# Design review: a minibinder against a Cytophagales LytTR-type domain

The starting design was a 65-residue minibinder modelled against an HTH LytTR-type domain-containing protein from Cytophagales. Its first strand paired with a target strand, and its second helix lay alongside.

Target sequence: MNHFSLSQHPGVHIGAHTRVQITEIVYCEGDRNYTHVHFVRRPKLTLSVTMRVLHERLGEQGFLRISRSAVVNLDYIAHYDSRQVILRNGLALPIARRRRKQVQSALESIF

Starting design: QSNPVIYAFIFGRKYALRSVEEARRARRETRRRLREALRRGEATREQYEQAMREFDNIEEILRRQ

Computed backbone of the complex, before any changes:
Amino acid sequence: MNHFSLSQHPGVHIGAHTRVQITEIVYCEGDRNYTHVHFVRRPKLTLSVTMRVLHERLGEQGFLRISRSAVVNLDYIAHYDSRQVILRNGLALPIARRRRKQVQSALESIF
Amino acid sequence: QSNPVIYAFIFGRKYALRSVEEARRARRETRRRLREALRRGEATREQYEQAMREFDNIEEILRRQ
Repeated sequence: MNHFSLSQHPGVHIGAHTRVQITEIVYCEGDRNYTHVHFVRRPKLTLSVTMRVLHERLGEQGFLRISRSAVVNLDYIAHYDSRQVILRNGLALPIARRRRKQVQSALESIF
Repeated sequence: QSNPVIYAFIFGRKYALRSVEEARRARRETRRRLREALRRGEATREQYEQAMREFDNIEEILRRQ
């Protein structure tokens, strides 16, 4: 039995009979009535829930909505500027124009 | 307004970076800290490589602006 495997935090049920640790989630992407959950080391999962519902399930303290189509795990933000967030895997995600002030304020309070 | 600020959090330290020169200084500081932590067994090679990749990306963004 692998000691590190048993040393896990509570998983979150996100749908499709799937429980994941929130540390596995990099960001969530909205696509009409679907939300794609992007992971560190496994294939993305597509869920038939709204971004809002999924964000609530994940816990709003660790995740930040930066646009209509993106909610990001704060632990995976490598850097940001006024227009975009860059994740630790190098992915650039734009900050919605109407959200830029509030997103910058939130990031400044955390970082 | 030709020099947007990049805010970064790398290996436990915050940076507000406005130029390639500032990014290179921050990289040197971070490399020194990571090398010491590696020597003491308090960091991994993966953490070192990740930090360097993050600085590579920051410098690229700053260079294009």

Binder Tyr7 and Phe9 made the pairing through backbone hydrogen bonds to target Tyr80 and Ala78, while binder Phe9 and Lys14 rested against target Phe111. The helix reached target Ala78, His79, Ile86 and Arg88. All structures here were predicted, and all outcomes were computed from their interfaces rather than measured.

## Trial 1: Glu54→His

Binder Glu54, in the second helix, lay against target Ala78 and formed a salt bridge with target Arg88. Histidine was predicted to be very harmful. The binder could no longer be placed reliably, probably because histidine lacks the negative charge that paired with the arginine.

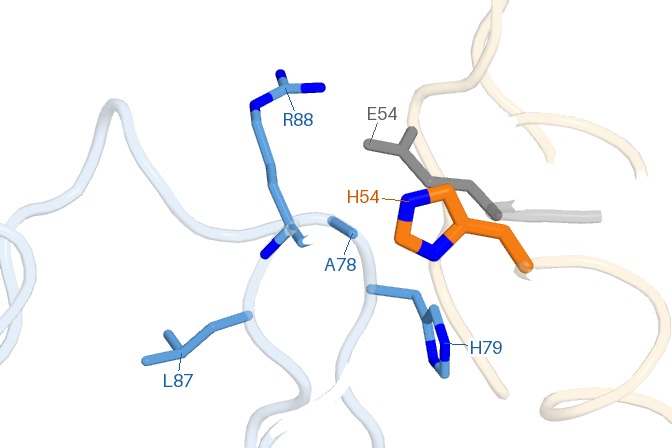
Glu54→His near target Ala78, His79, Leu87 and Arg88, with the old side chain gray, the new one orange and target residues blue. The close-ups each come from a single predicted structure, whose polar contacts are dashed; a bond that most other predictions lack is treated as absent in the text.

## Trial 2: Gln50→Asn

On the same helix, Gln50 hydrogen-bonded to the backbone of target Arg88. Shortening it to asparagine was computed to be strongly unfavorable, and the binding arrangement became uncertain. With one carbon fewer, the amide may have fallen short of its partner.

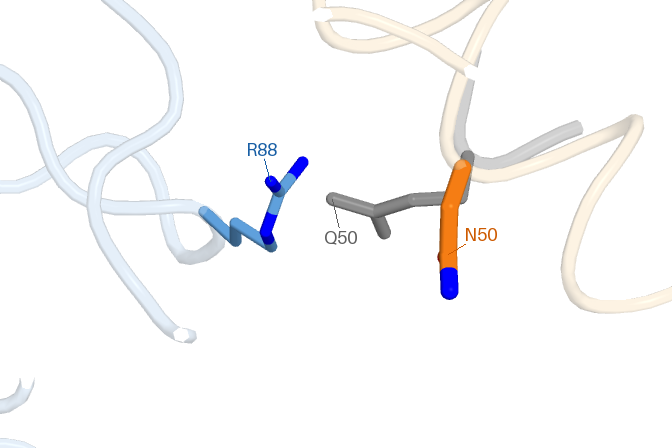
Gln50→Asn beside target Arg88.

## Trial 3: Ile6→Asn

Ile6, in the binder's first strand, pressed against target His79. Asparagine was predicted to diminish binding sharply. No dependable complex emerged, perhaps because the small polar side chain covered the histidine ring poorly.

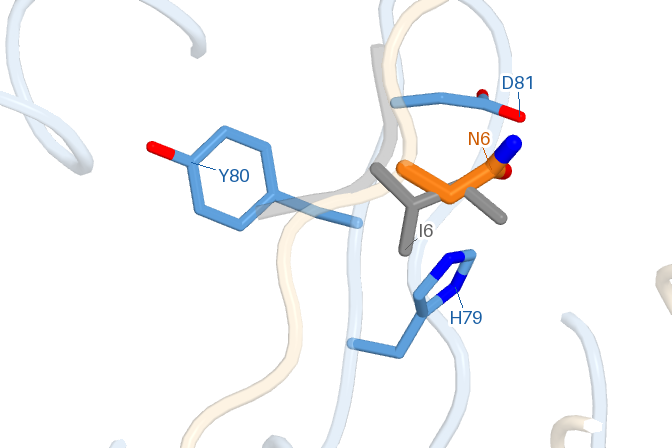
Ile6→Asn with target His79, Tyr80 and Asp81.

## Trial 4: Val5→Tyr

The binder's loop residue Val5 only grazed target Tyr80 and Asp81. Tyrosine was inferior by the score, so the starting design remained the best design so far. The variant had no settled placement, which valine's faint contacts do not explain.

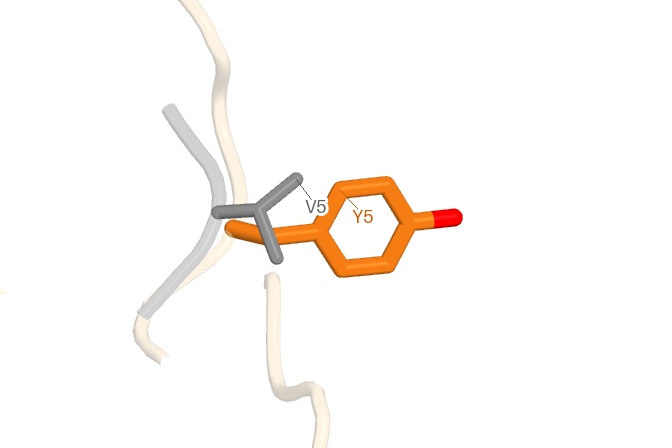
Val5→Tyr, with no target residue close enough to be drawn.

## Trial 5: Asn57→Ser

From the second helix, binder Asn57 hydrogen-bonded to target His79. Serine was predicted to be helpful and was carried forward. It bonded to the same histidine, so the contacts alone do not explain the gain, though a shorter side chain may have fitted more easily.

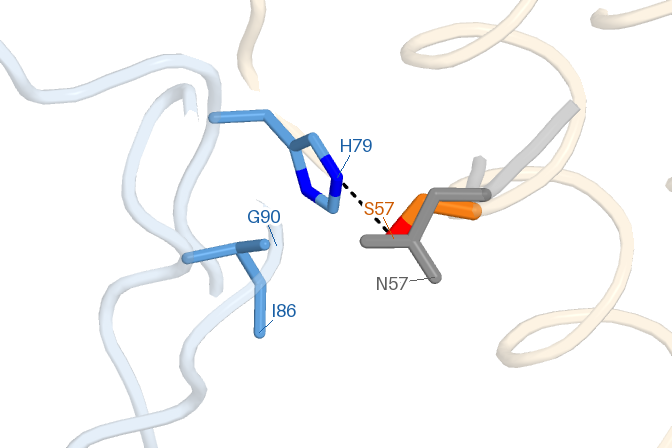
Asn57→Ser with target His79, Ile86 and Gly90.

## Trial 6: Ala8→Phe

In the Ser57 design, Ala8 of the binder's first strand touched target His79. Phenylalanine was far inferior by the score and left the docking in doubt. There was probably too little room for a ring so near the paired strands.

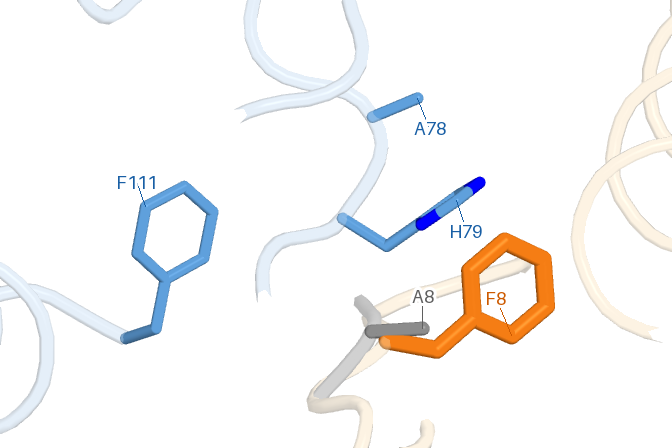
Ala8→Phe with target Ala78, His79 and Phe111.

## Trial 7: Gln65→Arg

Gln65, at the binder's C-terminus, made only glancing contact with target Arg83. Arginine was predicted to boost binding and joined Ser57 in the best design so far. It formed a salt bridge with target Asp81, which likely anchored a loosely engaged end.

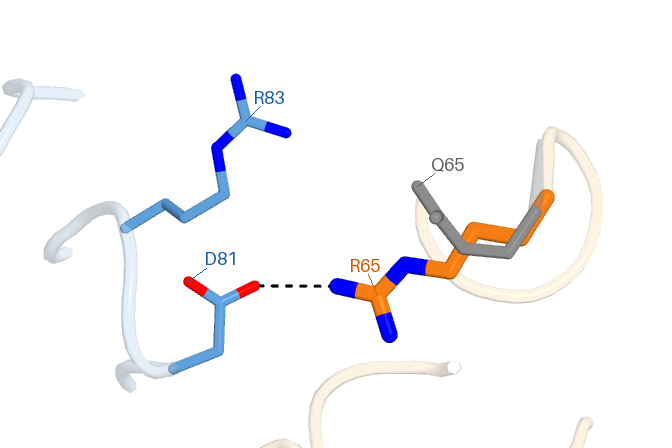
Gln65→Arg with target Asp81 and Arg83.

## Trial 8: Gln50→Ile

Binder Gln50 still held its hydrogen bond to the backbone of target Arg88. The replacement with isoleucine was computed to be unfavorable. Isoleucine made no consistent target contact, and together with the asparagine result this suggested a need for both reach and a polar tip.

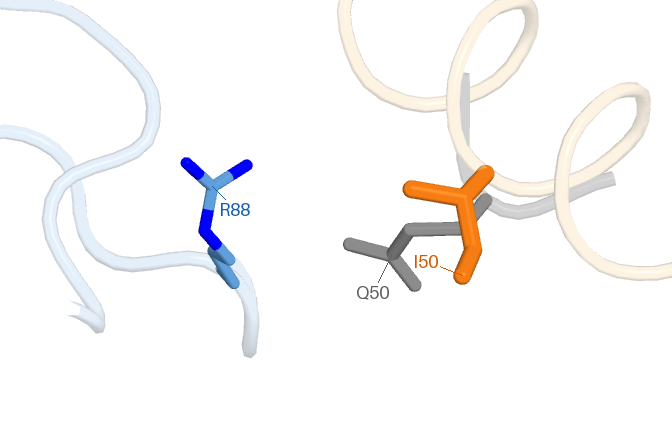
Gln50→Ile beside target Arg88.

## Trial 9: Tyr7→Lys

Binder Tyr7 lay against target Tyr80 as well as pairing with its backbone. Lysine was predicted to be very harmful, yielding no trustworthy complex. Since lysine can make the same backbone bond, the missing aromatic ring was the likelier cause.

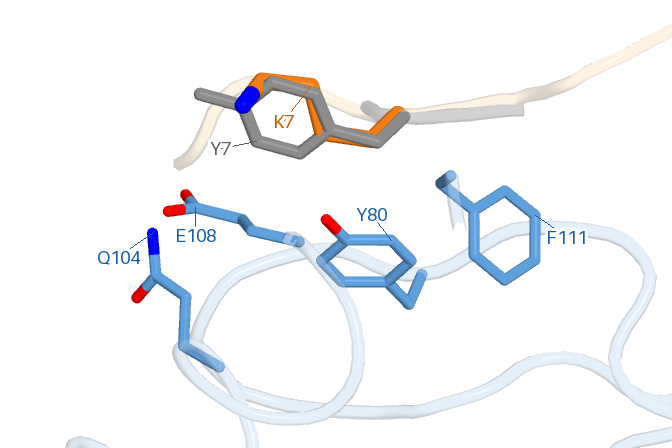
Tyr7→Lys with target Tyr80, Gln104, Glu108 and Phe111.

## Trial 10: Tyr7→Ser

Serine replaced the same tyrosine opposite target Tyr80. By the score, it was far inferior to the best design so far. Yet it kept the backbone bond and contact with Tyr80 and added a hydrogen bond to target Glu108, which also gained a salt bridge from binder Lys14. These polar additions apparently could not make up for the ring's broad surface.

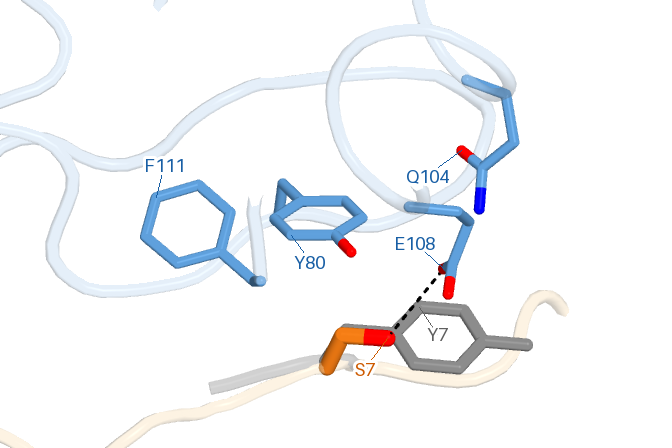
Tyr7→Ser with target Tyr80, Gln104, Glu108 and Phe111.

## Trial 11: Ile6→Gly

Glycine took the place of binder Ile6, which leaned on target His79. The change was computed to be highly unfavorable, and the binder's position became unclear. Removing the side chain probably both uncovered the histidine and loosened the strand.

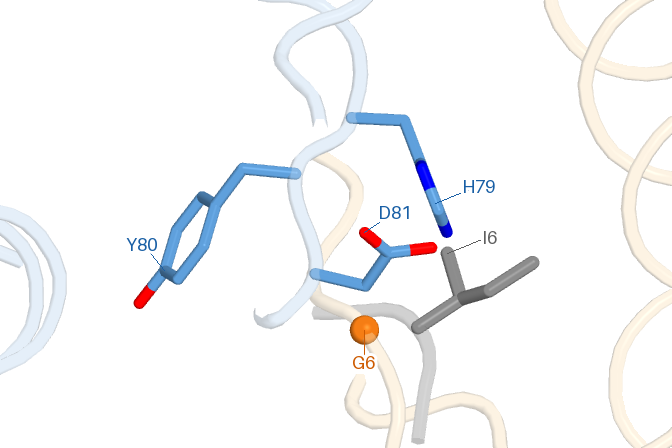
Ile6→Gly with target His79, Tyr80 and Asp81.

## Trial 12: Ile6→His

The same isoleucine, next to target His79, became histidine. This replacement was superior by the score and was kept alongside Ser57 and Arg65. Binder His6 hydrogen-bonded to target His79 and Asp81 and nestled against both, as well as target Tyr80. Its flat, polar ring seemed to supply surface contact and hydrogen bonding together.

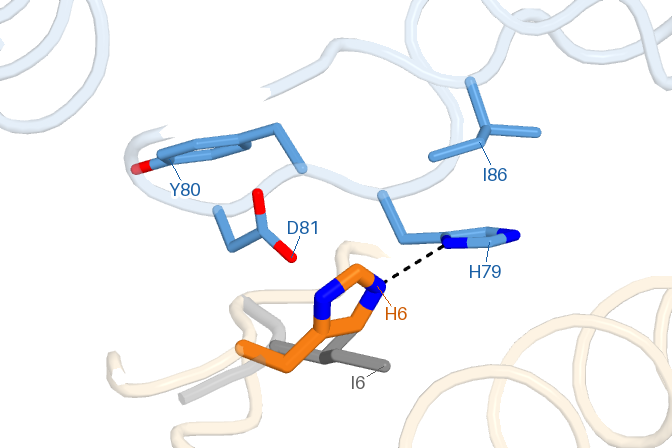
Ile6→His with target His79, Tyr80, Asp81 and Ile86.

## Trial 13: His6→Arg

Arginine replaced the new binder His6, which engaged target His79, Tyr80 and Asp81. It was predicted to diminish binding greatly. Arginine nevertheless touched the same residues, hydrogen-bonded to His79 and formed a salt bridge with Asp81, while binder Ala8 gained contact with His79. The contacts do not explain the loss; greater flexibility or competition with binder Arg65 might.

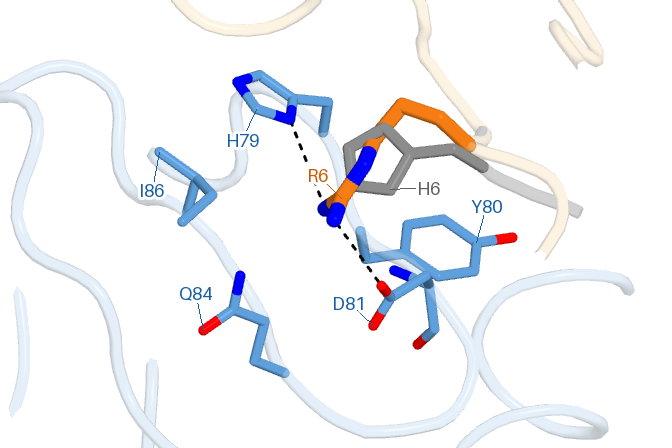
His6→Arg with target His79, Tyr80, Asp81, Gln84 and Ile86.

## Trial 14: Tyr7→Lys

Binder Tyr7, still paired with target Tyr80, was changed to lysine in the design carrying His6. The result was again computed to be strongly unfavorable, with no reliable placement. The neighboring histidine apparently did not make the tyrosine ring dispensable.

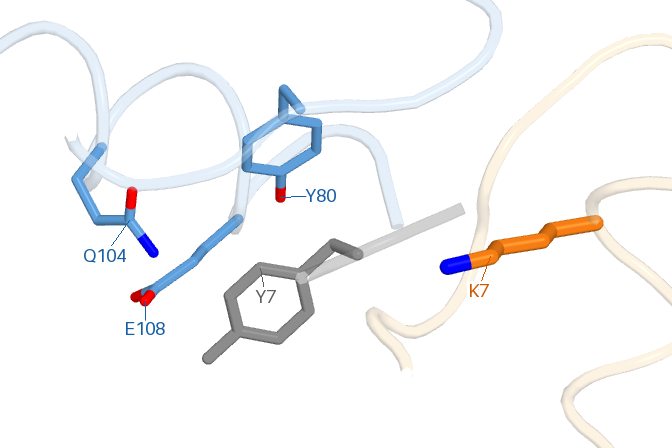
Tyr7→Lys laid onto the earlier design's pose, with target Tyr80, Gln104 and Glu108.

## Trial 15: Ile58→Ala

Ile58, in the binder's second helix, sat against target His79. Trimming it to alanine was predicted to be very harmful. Alanine scarcely reached His79, and binder His6 lost its contacts with target Tyr80 and Asp81. Binder Ala8 newly met His79 and binder Lys14 engaged Tyr80, suggesting that the interface shifted without isoleucine's support.

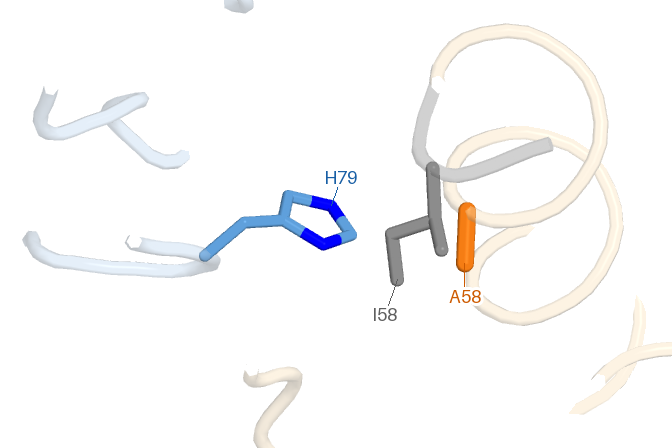
Ile58→Ala beside target His79.

## Trial 16: Val5→Pro

Proline replaced binder Val5, which brushed target Tyr80 and Asp81. It was predicted to be harmless but brought no clear gain, so valine stayed. Proline only skimmed Asp81; this peripheral position may accept compact residues more readily than a bulky tyrosine.

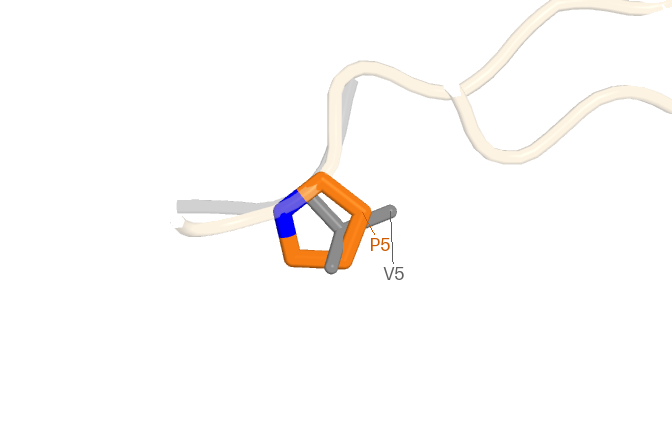
Val5→Pro, with no target residue near enough to be drawn.

## The best design and what the target wants

The overall best design carried Ile6→His + Asn57→Ser + Gln65→Arg. It was far superior to the start by the score, and its interface was predicted with confidence.

Final design: QSNPVHYAFIFGRKYALRSVEEARRARRETRRRLREALRRGEATREQYEQAMREFDSIEEILRRR

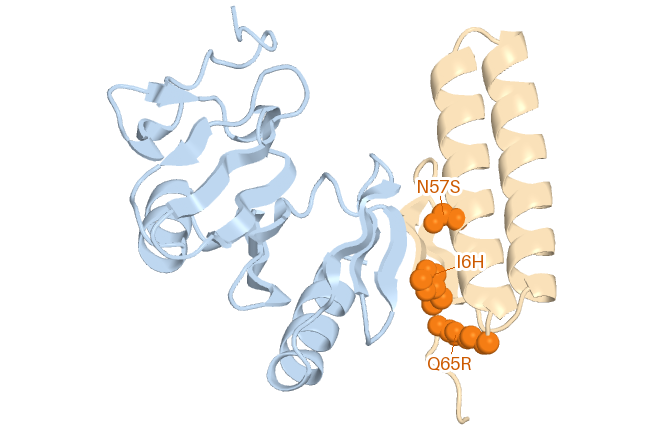
The whole final complex, with the target pale blue, the binder pale orange and the side chains changed from the start as orange spheres.

The predictions favored a binder strand paired through Tyr7 and Phe9 with target Tyr80 and Ala78, with an aromatic ring kept at position 7. Around target His79, they favored histidine's polar ring at binder position 6, a small residue at 8, serine at 57 and hydrophobic bulk at 58. Target Arg88 was best served by an acid at binder position 54 and glutamine's long amide at 50, and target Asp81 by arginine at 65. Binder Phe9 and Lys14 covered target Phe111, and binder Ile61 covered target Ile86, but these were never varied.

The predictions argued against bulky rings at binder positions 5 and 8, against asparagine, glycine or arginine at 6, and against giving up Tyr7, Gln50, Glu54 or Ile58. Extra hydrogen bonds and salt bridges did not guarantee a predicted gain, particularly when they came at the cost of a well-seated ring.